The target is the bacterial enzyme tRNA pseudouridine synthase A: MDKENIALVISYDGTQFRGWQAQKKPPVRTVESVLVPAIEKVANHSIELMCAGRTDAGVHARNQVVNFITTAKRSDYSWIRGINTNLPDDCAITEVRRMPLDFHARYSAKGRYYQYVIANLPYRSVMDRFYTTHINYPLDVVAMQQAANDLIGEHDFNAYRSSECQAPTSIREIFDIRLRQQGAYIYIDVHGNAFLHHMVRNIVGVLLKVGSGKAPVTYAKSVLESLDRKQGGITAPASGLFLDHIDY

We start from this 70-residue minibinder: SYKEMLEAVEDAHLELVKEMVKFEYGEAKDLKIDSQEDALELQKAFKKTWKQLIKLMRFLKKQVEKEENQ

All the structures and binding effects here are predicted by computation, and none was measured in a laboratory.

Our first step is Y25D, in the binder's first helix, and the calculation favors it. Tyr25 rests against the target's Arg54 and Arg106 and hydrogen bonds to the latter. Aspartate forms salt bridges with both, and binder Lys29 picks up a hydrogen bond to target Gln166. A negative charge appears to suit these arginines, at least in this setting. This design becomes the parent, the best so far, on which we build and against which we compare.

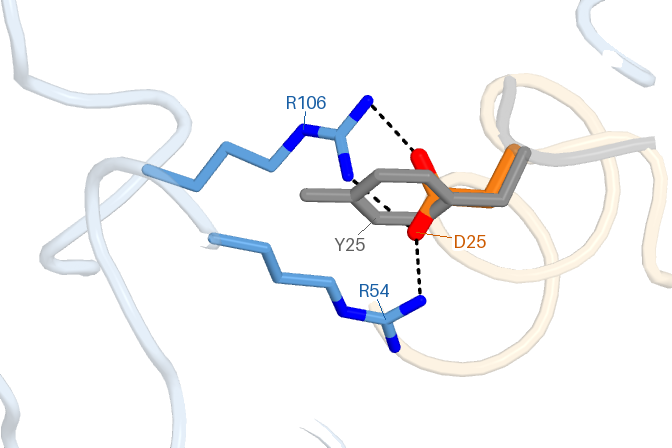
Y25D beside target Arg54 and Arg106, with the old side chain in gray, the new one in orange and target residues in blue. Dashes in these pictures mark polar contacts in a single prediction; only those that persist from model to model count as bonds in the text.

Next comes Q36S, in the second helix, which ranks far worse. Gln36 hydrogen bonds to the target's Asp156 and Ser170, including the serine's backbone, and lies against Thr169 and Ile171. With serine substituted, the binder cannot be placed reliably, so we have no new contacts to read. Presumably the side chain is too short for this patch.

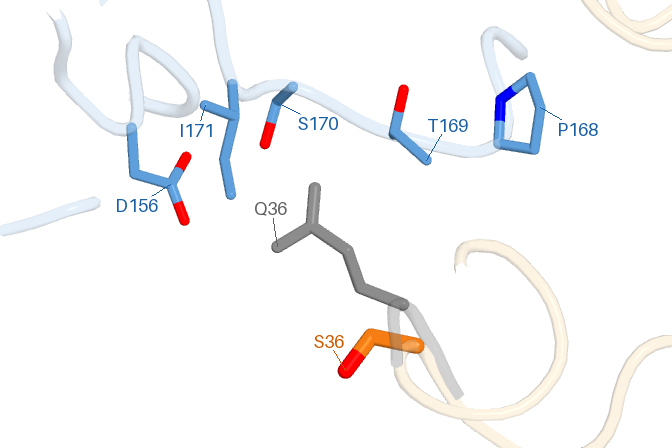
Q36S with target Asp156 and the stretch from Pro168 to Ile171.

Further along the second helix we try W50R, and it ranks far better. Tryptophan leans on target Tyr107. Arginine preserves that contact and adds a hydrogen bond to the backbone of target Asp102. The likely advantage is a long, flexible side chain that can lie against a ring while its tip reaches a backbone oxygen. Arg50 joins Asp25 in the parent.

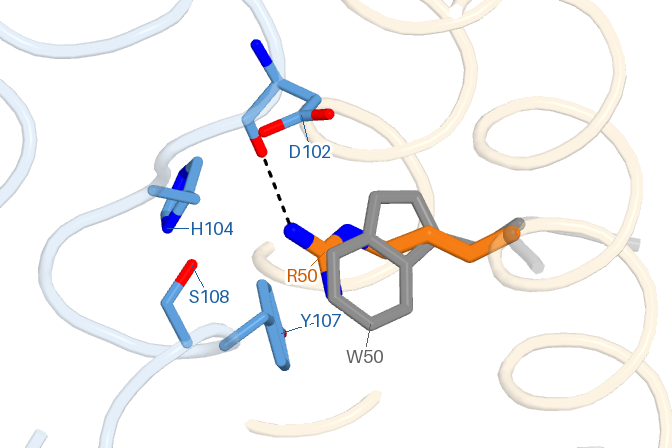
W50R among target Asp102, His104, Tyr107 and Ser108.

The substitution Q43H, also in the second helix, is disfavored. Gln43 only grazes target Thr169, and histidine finds no lasting partner. So small a change in contacts does not really explain the result, but we keep the glutamine.

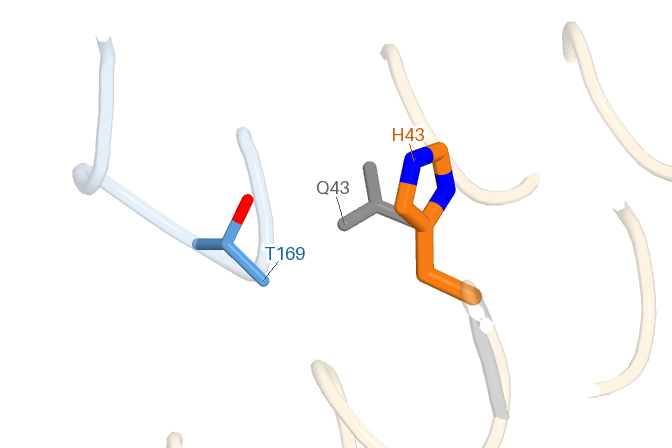
Q43H next to target Thr169.

Near the start of the first helix, E7D leaves the ranking about where it was. Glu7 just brushes target Met1, while aspartate has no persistent contact. The hydrogen bond from binder Lys29 to target Gln166 also disappears, suggesting that neither interaction matters much. The parent stays as it is.

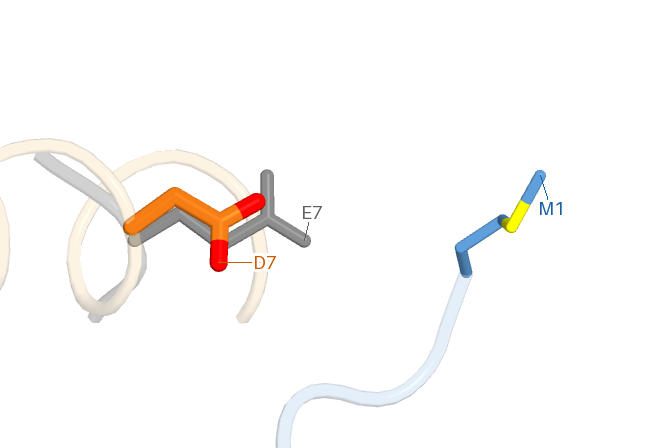
E7D near target Met1.

Now take M57I, late in the second helix: it ranks worse. Methionine sits against target Asp102, and isoleucine fails to maintain any contact with the target. Both are hydrophobic, so the difference is probably one of shape, with the shorter, branched side chain unable to span the gap.

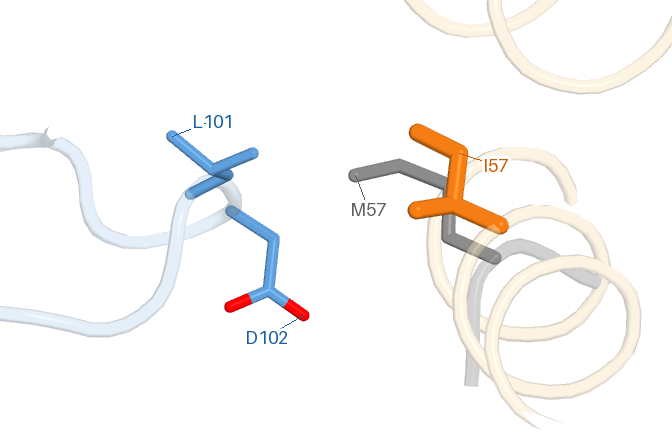
M57I with target Leu101 and Asp102.

The step R50P is strongly disfavored by the calculation. Proline still touches target Tyr107, but the hydrogen bond to the backbone of target Asp102 is gone. On the binder's other helix, Met20 and Val21 lose their backbone hydrogen bonds to Tyr107, and Val21 shifts its packing to target Arg106. Proline cannot donate a hydrogen bond and tends to distort helices, which may be why the disturbance spreads.

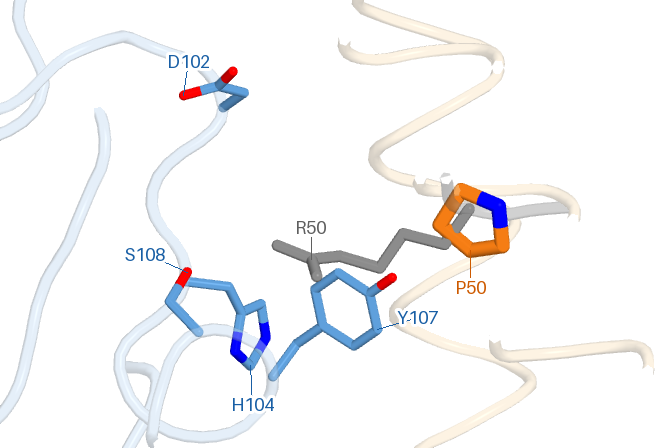
R50P with target Asp102, His104, Tyr107 and Ser108.

Back in the first helix, E24D ranks better. Glu24 makes a salt bridge with target Arg106, and both presses against and hydrogen bonds to target Tyr107. Aspartate retains only the hydrogen bond. Elsewhere, though, binder Gln43 now rests on target Thr169 and hydrogen bonds to it, and binder Arg50 gains a hydrogen bond to the Tyr107 backbone. The shorter side chain may let the second helix settle more snugly. We carry Asp24 forward.

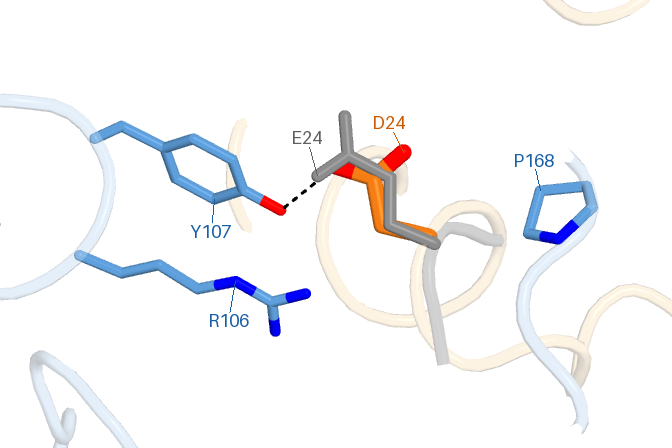
E24D beside target Arg106, Tyr107 and Pro168.

At the same position we try D24F, which ranks far worse than the new parent. Phenylalanine lies against target Tyr107 but cannot hydrogen bond to it, and binder Gln43 loses its packing with target Thr169. Taken with glutamate, this suggests that the site prefers something small and polar.

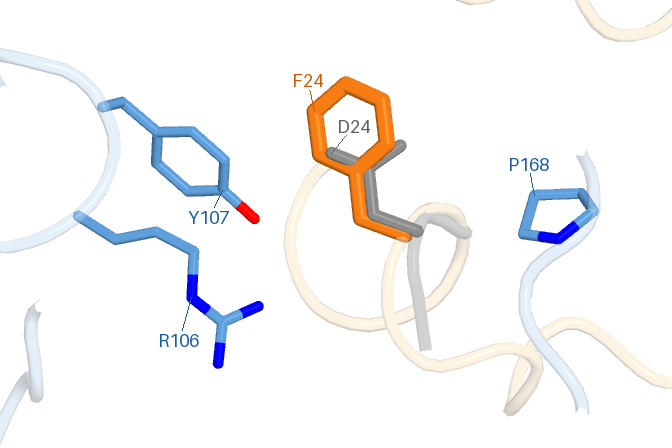
D24F beside target Arg106, Tyr107 and Pro168.

With Q36V, the design ranks worse. Valine gives up glutamine's hydrogen bonds to target Asp156 and Ser170, leaves Ile171 and only skims Thr169. Binder Ala39 and Gln43 also lose their packing against target Pro168 and Thr169, respectively. As with serine, a short side chain seems unable to hold this end of the interface together.

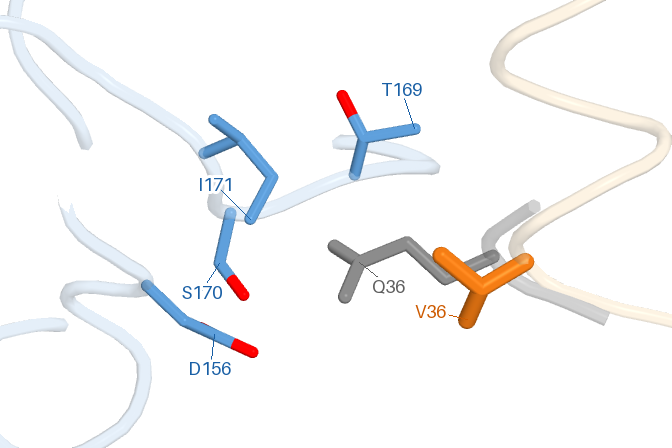
Q36V with target Asp156, Thr169, Ser170 and Ile171.

What if we restore the original tyrosine with D25Y? The ranking hardly moves. The salt bridges to target Arg54 and Arg106 give way to packing against both and a hydrogen bond to Arg106. Meanwhile, binder Asp24 forms a salt bridge with Arg106, and binder Glu27 with Arg54. On the other side of the balance, binder Gln43 loses packing with target Thr169, and binder Arg50 loses hydrogen bonds to target Ser108 and the Tyr107 backbone. These changes may roughly cancel, and the earlier advantage of aspartate apparently depends on the rest of the binder. The parent keeps Asp25.

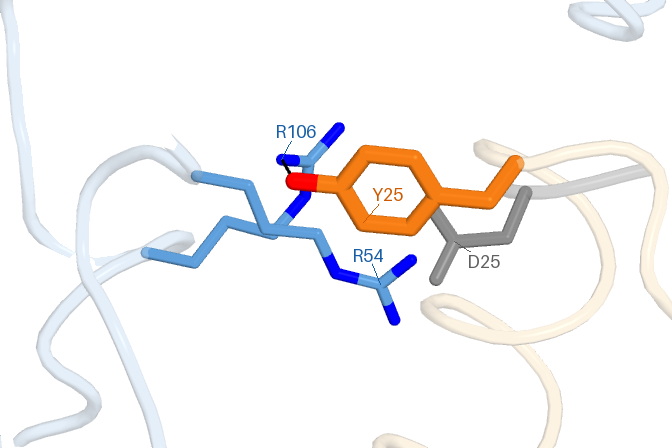
D25Y beside target Arg54 and Arg106.

In the first helix, V21E is neither favored nor disfavored. Like valine, glutamate lies against target Tyr107 and hydrogen bonds to it through the binder's backbone. It adds a hydrogen bond to target His104, but perhaps that only repays the cost of drawing a charged group out of water. Val21 stays.

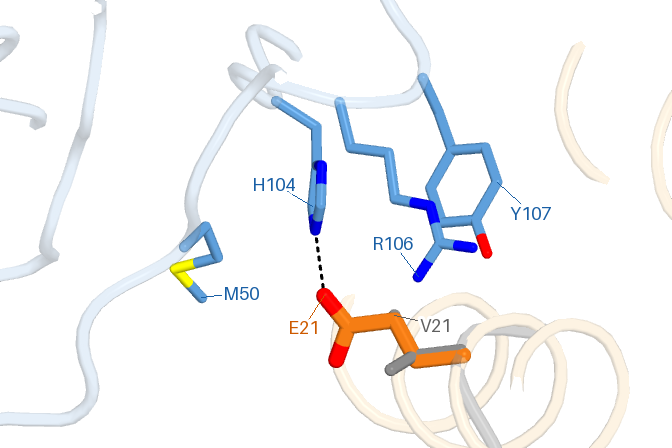
V21E among the target's Met50, His104, Arg106 and Tyr107.

We turn to M57K, and the calculation strongly disfavors it. You might expect lysine to pair with target Asp102, yet no salt bridge appears. Methionine's packing there is replaced by glancing contact with Asp102 and its neighbor Leu101. Binder Asp11 also loses its salt bridge with target Lys3, and binder Arg50 its hydrogen bonds to target Ser108 and the Tyr107 backbone. Length alone seems insufficient, and methionine's nonpolar character probably matters too.

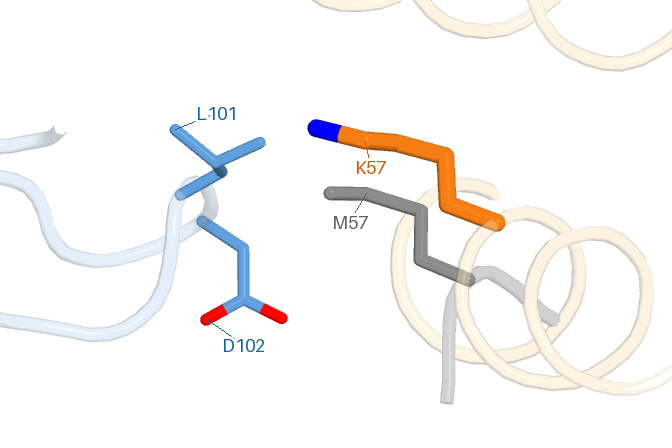
M57K with target Leu101 and Asp102.

The substitution V21D ranks about level with the parent. Aspartate trades valine's packing against target Tyr107 for a salt bridge with target Arg106, and it is not carried forward. The binder's backbone hydrogen bond to Tyr107 survives with valine, glutamate and aspartate alike, which may explain the tolerance here.

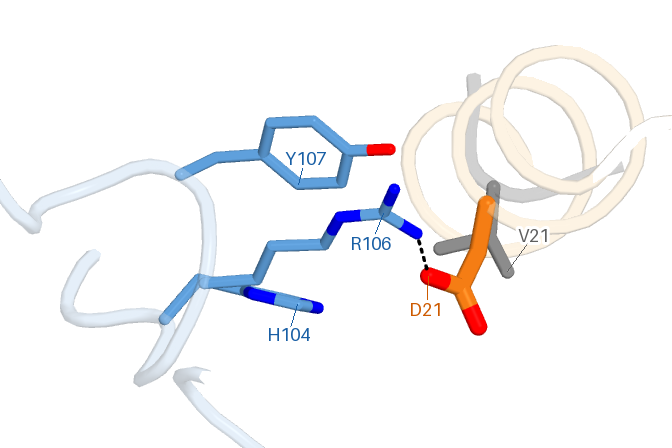
V21D with target His104, Arg106 and Tyr107.

In the second helix, Q43Y ranks worse. In this parent, Gln43 both touches and hydrogen bonds to target Thr169. Tyrosine holds no stable contact, and new packing between binder Asp24 and target Tyr107 does not make up the difference. Given the histidine result, rigid rings seem to fit this target loop less well than a flexible amide.

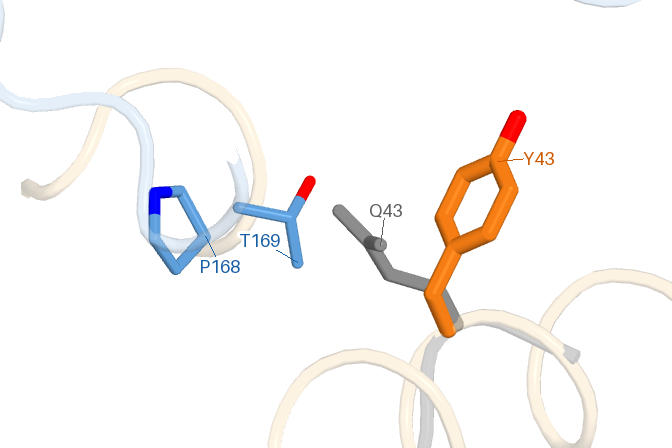
Q43Y next to target Pro168 and Thr169.

Trimming a side chain with R50A makes the design rank far worse. Arginine lies along target Tyr107 and hydrogen bonds to Ser108 and the backbones of Asp102 and Tyr107. Alanine does none of this, and binder His13 also loses contact with target Asp102. Since alanine is comfortable in a helix, the loss points to the arginine's own interactions.

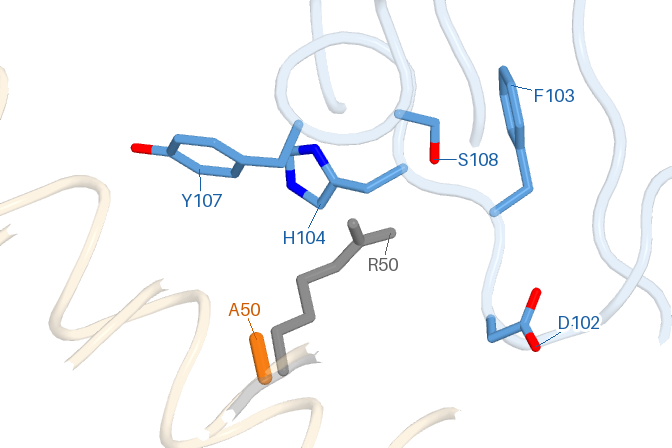
R50A among target Asp102, Phe103, His104, Tyr107 and Ser108.

Then we try Q36M, and the calculation shows no real preference. Methionine loses the hydrogen bonds to target Asp156 and Ser170 but still lies against Thr169 and Ile171. Set beside serine and valine, this suggests that reach and packing matter more here than hydrogen bonding. The parent retains Gln36.

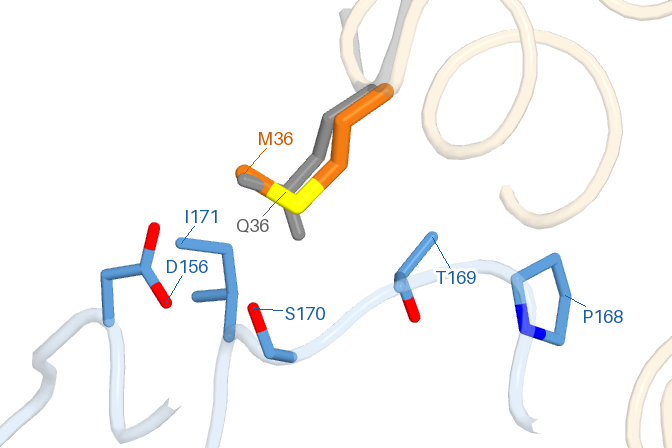
Q36M with target Asp156 and the stretch from Pro168 to Ile171.

The best design overall carries E24D, Y25D and W50R. It ranks far better than the start, and its interface is predicted with confidence. Here is its sequence: SYKEMLEAVEDAHLELVKEMVKFDDGEAKDLKIDSQEDALELQKAFKKTRKQLIKLMRFLKKQVEKEENQ

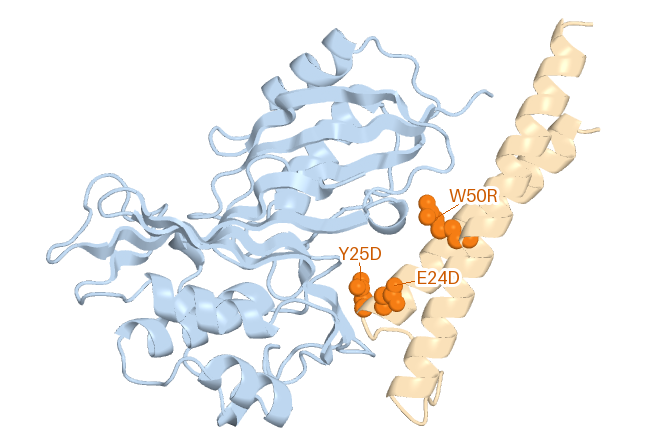
The final complex, with the target in pale blue, the binder in pale orange and the side chains changed by E24D, Y25D and W50R as orange spheres.

So what does this target want from a binder? Around target Tyr107, the predictions favor arginine at binder position 50, able to lie against the ring and hydrogen bond to nearby backbone, and a short aspartate at position 24. They favor acidic residues facing target Arg54 and Arg106, a role Asp25 fills, although tyrosine does about as well there once Asp24 and Arg50 are present. Along the target loop around Thr169, they favor a long, unbranched side chain at binder position 36, either glutamine or methionine, and glutamine at 43. Against target Asp102, they favor methionine at 57.

Binder positions 7 and 21 tolerate the acidic substitutions tried. What the predictions advise against is tryptophan, proline or alanine at 50, phenylalanine at 24, short side chains at 36, rings at 43, and isoleucine or lysine at 57.